Substitutions in a minibinder against a Saccharospirillum phosphatase

The target was a phosphatase from Saccharospirillum, or possibly one domain of it. Its binding site combined the edge of a beta strand with the neighbouring helices and loops.

Target sequence: MDSIRNFVQVTPNIGSAGQPRAEQLYLIVDHGYRHVINLGLSNHRDAVADEDRQLSELGVNYFHIPVPFDNPGPDQLRHFCLLMDLLRDEKVFVHCIMNYRASAFLYQYLTKLAGYDETRARSPVLDSWVLPSAWQALMSWTCQDIGLE

Starting binder, 92 residues: GDDDDDDEEFEELERLLSELNAALRKGDKADYSALIKLAFQFLRAYFKLAKKLGVKPIPSVTFPVRGDISSFRLSVDEKSFEEIKRAVRRRR

In silico complex, binder last:
């Protein structure tokens, strides 16, 4: 897993990363992940063509919640949180392009639904990122703002 | 008992899938909030039954962007769905 772009094991069951290359998708299976959640956009140059099909051929479930980097919305975060809660007993791999979106979304899921305090929910990726204003706002959203109440 | 419950769960799964497909065919006329709720109802029912029967579910879902239903996609692996169906019928 360390060879995948910006990989961080966030919890024993939750891995996070930037975009894996196509030849790296087998690592996800080999490390026991059953689900992939992709938060990146399909038109990004680093996106893997037919990632859904390639993962399906490896026996891995694929969920795509496209999150525009410049304007993340509460709907996308809500869908992510509900999906993570549905999969809470499963091993889940969450990625985008650089692990910025994935790390921020996981912080919110962990603090809002999984009972983690803010320190334990905070990936090291977030410590090195000077958050743009839209992401500062997202990190401060309450359950009511997201629609989890 | 349990075998009758599995059959009812599979029939509910088929009903949810049919409703979801019908909602998707409406395109821009579909209710966005109802579509998302239906998608999660289907996923929950599918994973619950597949896990109970020892079948690996292989769904693929792309969620809509900001209420644009035309970007929503849901597909289920036919082999896995047929395996669930056979497992339910055999336990009768």
């Amino acid at each position: 897993m360390d060879s995948i772009r910006n990989f961080v094991q966030v919890t024993p069951n939750i891995g996070s990363a930037g975009q894996p290359r196509a030849e790296q998708l087998y690592l996800i299976v080999d490390h026991g992940y059953r689900h992939v959640i992709n938060l990146g956009l399909s038109n990004h140059r680093d996106a893997v063509a037919d990632e859904d099909r390639q993962l399906s051929e490896l026996g891995v479930n694929y969920f795509h919640i496209p999150v525009p980097f410049d304007n993340p919305g509460p709907d996308q975060l809500r869908h992510f949180c509900l999906l993570m809660d549905l999969l809470r007993d499963e091993k889940v791999f969450v990625h985008c392009i650089m692990n910025y979106r994935a790390s921020a979304f996981l912080y919110q899921y962990l603090t809002k639904l999984a009972g983690y305090d803010e320190t334990r929910a905070r990936s090291p990726v977030l410590d090195s990122w000077v958050l743009p204003s839209a992401w500062q706002a997202l990190m401060s959203w309450t359950c009511q703002d997201i629609g989890l109440e | 008992g349990d075998d009758d419950d599995d059959d009812e769960e599979f029939e509910e799964l088929e009903r949810l899938l049919s409703e979801l497909n019908a909602a998707l065919r409406k395109g821009d006329k579909a209710d966005y909030s109802a579509l998302i709720k239906l998608a999660f109802q289907f996923l929950r029912a599918y994973f619950k039954l597949a896990k109970k029967l020892g079948v690996k579910p292989i769904p693929s879902v792309t969620f809509p962007v900001r209420g644009d239903i035309s970007s929503f996609r849901l597909s289920v692996d036919e082999k896995s769905f047929e395996e669930i169906k056979r497992a339910v019928r055999r336990r009768r």

The target's strand ran from N61 to I65, beside a helix bearing H79, L82, L83, L86 and L87. The binder paired with that strand through the backbone of its P59, V61 and F63, while its second helix laid I36, F40, L43, R44 and F47 across the adjoining surface. Both chains had a phenylalanine numbered 63.

Every structure and outcome here was computed, and nothing was measured. A script chose each substitution and applied it to the template, the best design up to that point, to make a candidate. All substitutions were in the binder.

1. I58V left predicted affinity about the same. In the loop before the binder's strand, isoleucine had rested against target S56, whereas the shorter valine met target G59. One small contact apparently stood in for another, and the starting design remained the template.

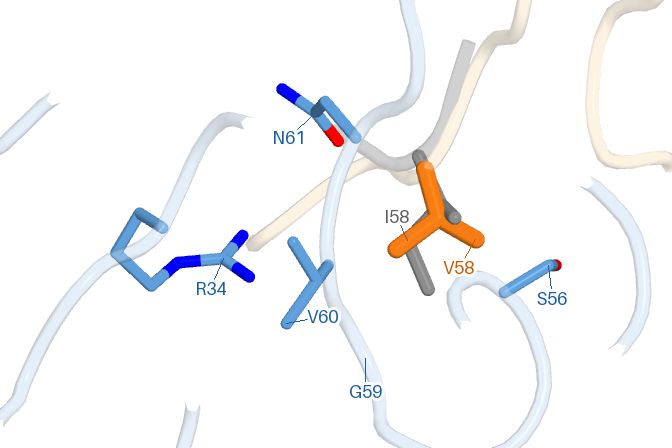
I58V near target S56, G59 and N61, with the old side chain in gray, the new one in orange and target residues in blue. These views use one predicted model apiece and draw its polar contacts as dashes; the discussion ignores those that don't recur across predictions.

2. F63Y made no appreciable difference to predicted binding and was not kept. Just past the binder's strand, tyrosine preserved the backbone hydrogen bond to target H64 and the contacts with target I65 and H79, so either ring seemed to fit. It also leaned on H64, while binder P57 lost its hydrogen bond to target N61.

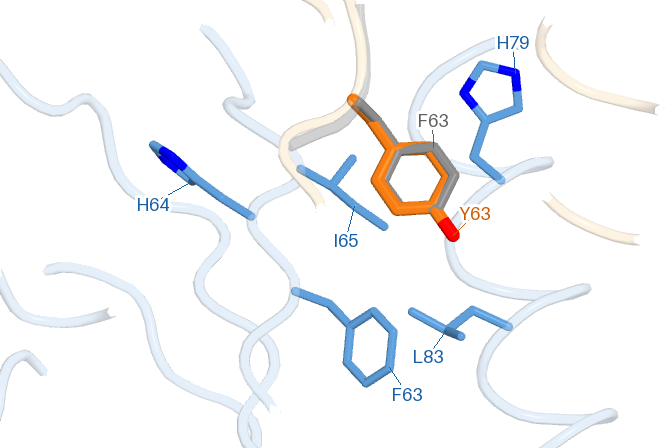
F63Y among target F63, H64, I65, H79 and L83.

3. With F47R, predicted affinity decreased. From the second helix, phenylalanine had touched target H35, F63, L86 and L87. Arginine kept the leucines and formed a salt bridge with target E90, but lost the aromatic partners, and the backbone bond from binder P59 to target Y62 disappeared. The charge pair probably could not replace a well-seated ring.

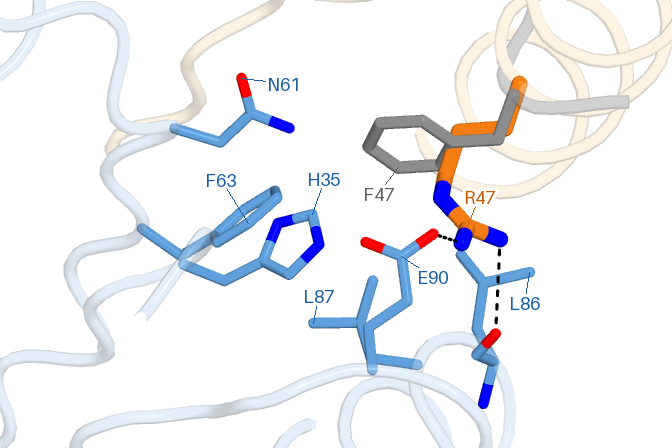
F47R with target H35, F63, L86, L87 and E90.

4. P57A was predicted to boost binding, and this candidate became the template. Alanine retained the loop's backbone hydrogen bond to target N61. Nearby, binder P59 gained contact with target F63 but lost its backbone bond to target Y62, and binder I58 eased away from target S56. Removing the rigid proline may have let the loop settle better, though the contacts offered no clear explanation.

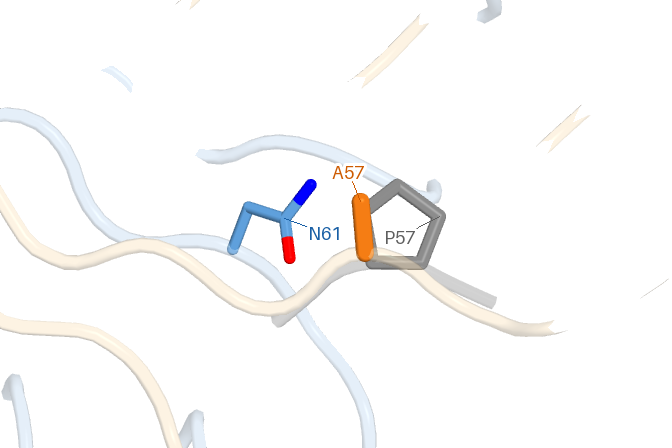
P57A beside target N61.

5. Predicted affinity held roughly steady with I58L. In the new template, isoleucine only grazed target S56, G59 and N61, and leucine sat more firmly against G59. As with valine, the shape of this hydrophobic loop residue seemed to matter little, and isoleucine stayed.

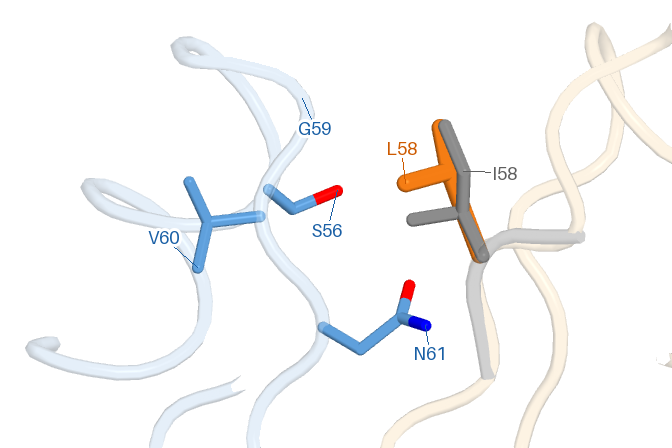
I58L near target S56, G59, V60 and N61.

6. V65M had little effect on predicted binding. In the loop after the binder's strand, valine had touched target P66. The longer methionine also reached target P68, as did binder R66. These peripheral contacts evidently added little, and the template was unchanged.

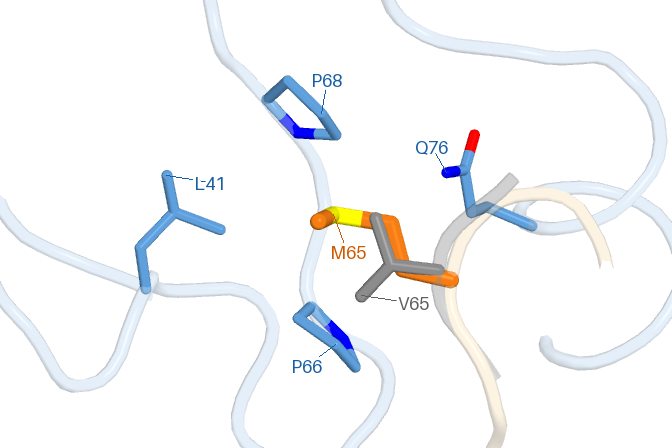
V65M with target L41, P66, P68 and Q76.

7. For T62H, predicted affinity was about level with the template. On the binder's strand, threonine had lain against target H64. Histidine added contacts with target Y62 and D52, including a hydrogen bond to the latter. Binder P59 regained its backbone bond to target Y62 but left target F63. The richer network brought no clear advantage, so threonine stayed.

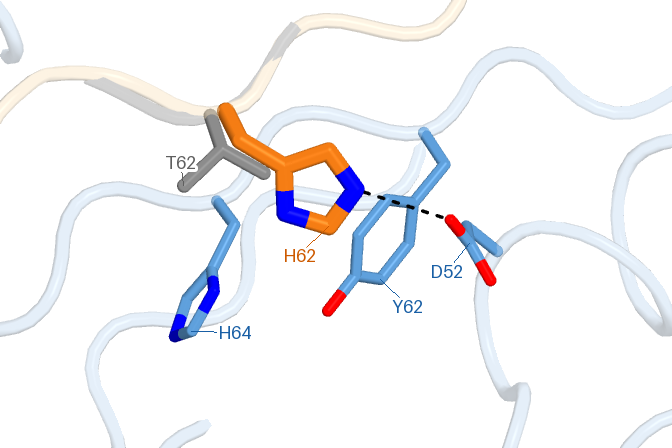
T62H facing target D52, Y62 and H64.

8. R89K left predicted binding essentially unchanged and was set aside. Neither residue made a lasting contact with the target from this position in the third helix, and both carried a positive charge.

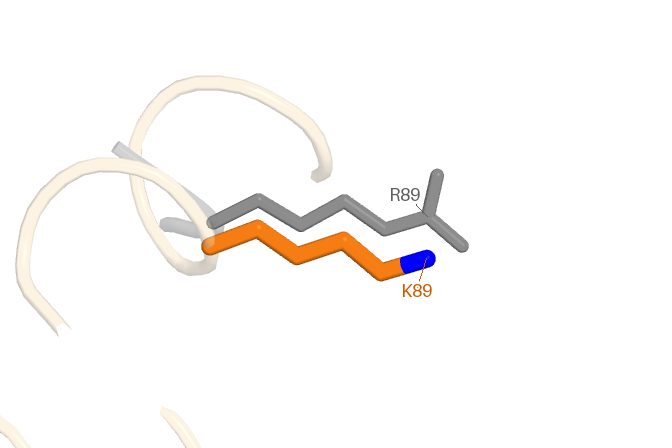
R89K, with no target residue close enough to be drawn.

9. F63S was predicted to diminish binding sharply. Serine kept the backbone bond to target H64 and still touched target I65, but no longer reached target H79. Binder P59 also lost contact with target F63. Since tyrosine had been tolerated here, the likely cause was the loss of a large ring bridging the target's strand and helix.

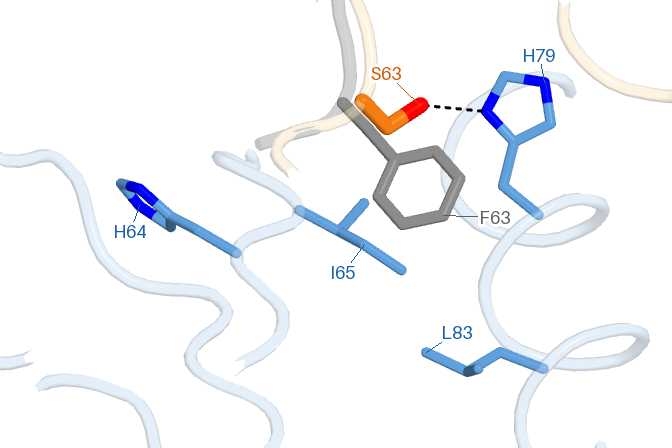
F63S with target H64, I65, H79 and L83.

10. Predicted affinity decreased with D77E. Aspartate in this binder loop had only brushed target S56, and glutamate found no stable partner. Binder P59 lost contact with target F63, but that had also happened without penalty in the T62H candidate. The contacts did not explain this result.

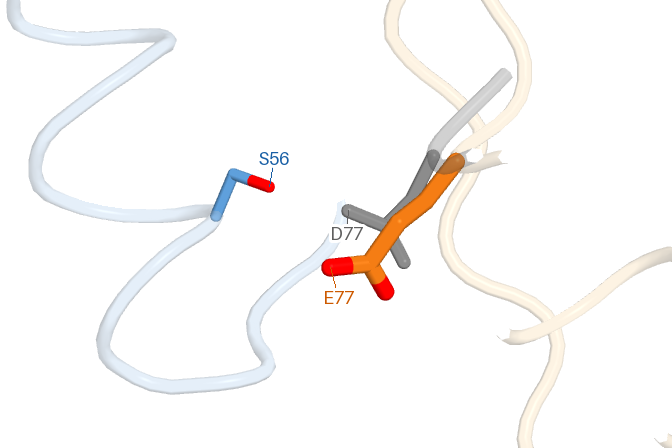
D77E near target S56.

11. V61F caused a large decrease in predicted affinity. This strand position kept its backbone bonds to target Y62 and H64 and its contact with target F63. However, binder F47 came away from target L86 and L87. The bulkier ring may have crowded the binder's second helix, a cost that new contacts from binder Y32 and I58 did not offset.

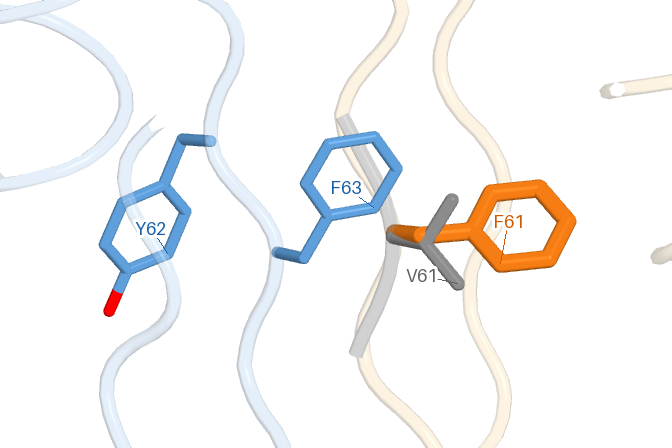
V61F beside target Y62 and F63.

12. I36F was predicted to diminish binding greatly. Isoleucine in the second helix had touched target H79. Phenylalanine reached target L82 as well, and binder Y32 gained a hydrogen bond to H79. But binder F40 shifted from target L83 to L86, binder F47 lost L86, and binder P59 lost target F63. The extra bulk probably disturbed how the helix sat.

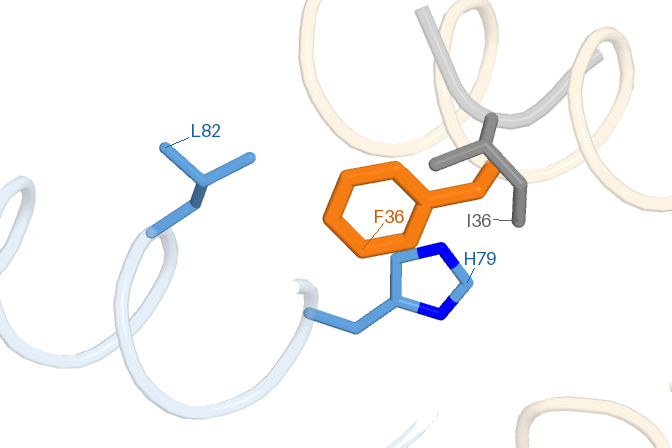
I36F against target H79 and L82.

13. With P59V, predicted affinity increased, and the substitution joined P57A in the template. Like proline, valine touched target N61 and F63, but it added a backbone hydrogen bond to N61 and restored the one to target Y62. Elsewhere, the two F63 rings met, binder I58 returned to target S56, and binder F47 left target H35. Valine suits beta strands and has the backbone NH that proline lacks, which plausibly improved the pairing.

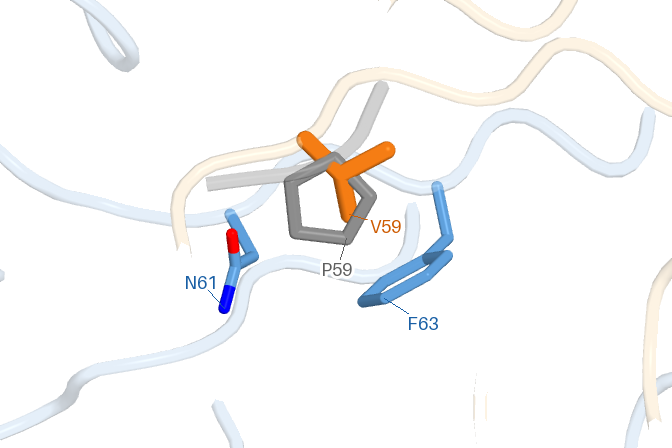
P59V next to target N61 and F63.

14. T62H, made on the updated template, again left predicted affinity about the same. Histidine kept threonine's contact with target H64, reached target Y62 and hydrogen-bonded to target D52. That bond may have merely replaced bonds to water, and the substitution was not adopted.

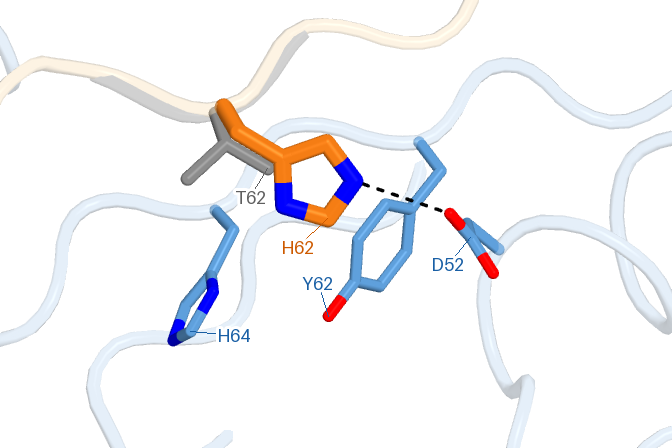
T62H with target D52, Y62 and H64.

15. K56N neither boosted nor diminished predicted binding to any clear degree. The loop lysine had lain against target R34, placing positive charges together. Asparagine gave up that contact and hydrogen-bonded to the backbone of target G59. The repulsion had perhaps been mild, and lysine stayed.

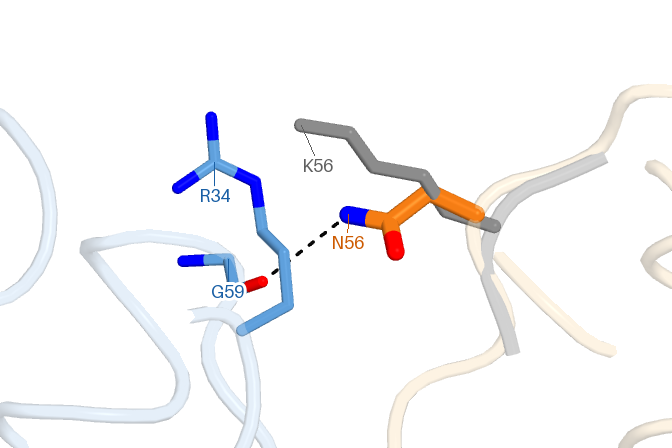
K56N near target R34 and G59.

16. Predicted affinity decreased with F40D. Phenylalanine in the second helix had covered target L82 and L83, whereas aspartate made no persistent contact. A short, charged side chain was presumably a poor match for this leucine patch.

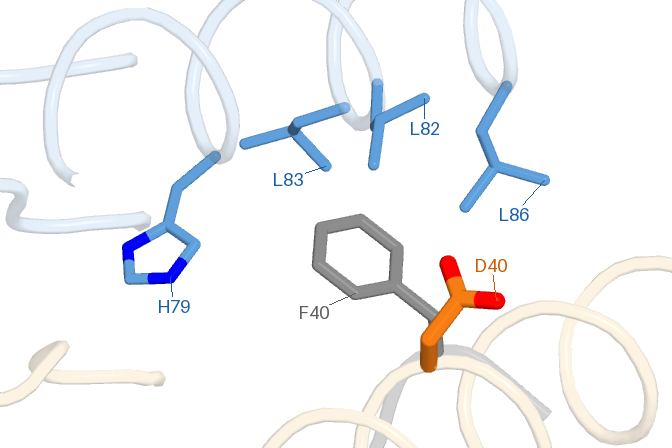
F40D with target H79, L82, L83 and L86.

17. S60A produced no real change in predicted affinity and was not retained. At this strand position, serine and alanine alike only skimmed target D52, S56 and Y62, suggesting that the hydroxyl contributed little.

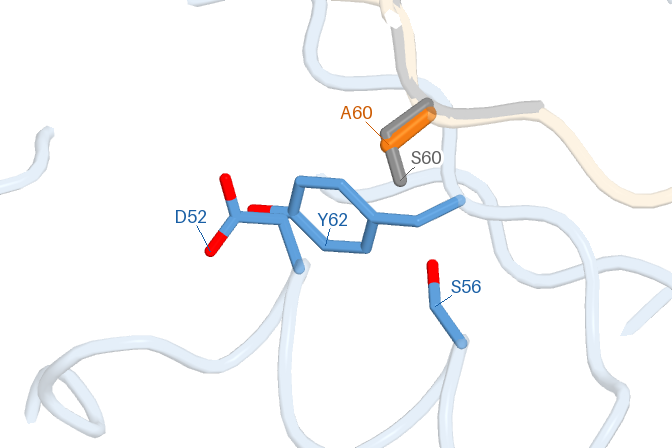
S60A near target D52, S56 and Y62.

The best design was P57A+P59V. Its predicted affinity was far higher than that of the starting binder, and its interface was modelled with confidence.

Final sequence: GDDDDDDEEFEELERLLSELNAALRKGDKADYSALIKLAFQFLRAYFKLAKKLGVKAIVSVTFPVRGDISSFRLSVDEKSFEEIKRAVRRRR

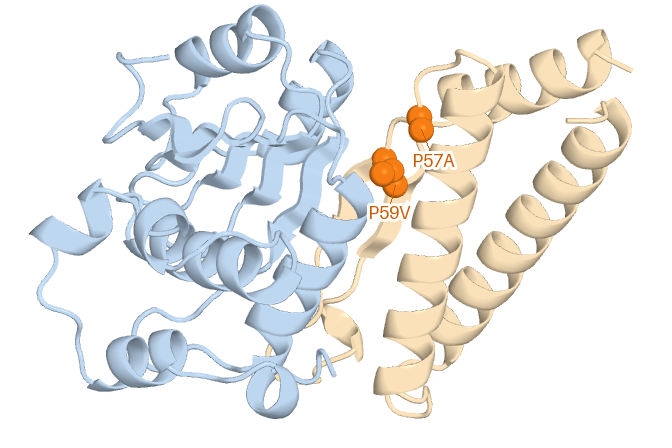
The final complex, with the target in pale blue, the binder in pale orange and the side chains from P57A+P59V as orange spheres.

Against this target, the predictions favored a binder that paired along the strand edge and covered the adjacent hydrophobic surface. The backbone of binder A57, V59, V61 and F63 bonded to target N61, Y62 and H64, with alanine at 57 and valine at 59 each preferred over proline. Binder position 61 did better with compact valine, and position 63 with an aromatic ring reaching target H79. On the binder's helix, the favored set was I36 against target H79, F40 over target L82 and L83, and F47 across target F63, L86 and L87.

The predictions argued against charge at binder positions 40 and 47, a small polar residue at 63, and bulky rings at 36 and 61. They also disfavored glutamate at 77, for unclear reasons. Positions 56, 58, 60, 62, 65 and 89 tolerated the substitutions tried, but extra contacts around the rim did not raise predicted affinity.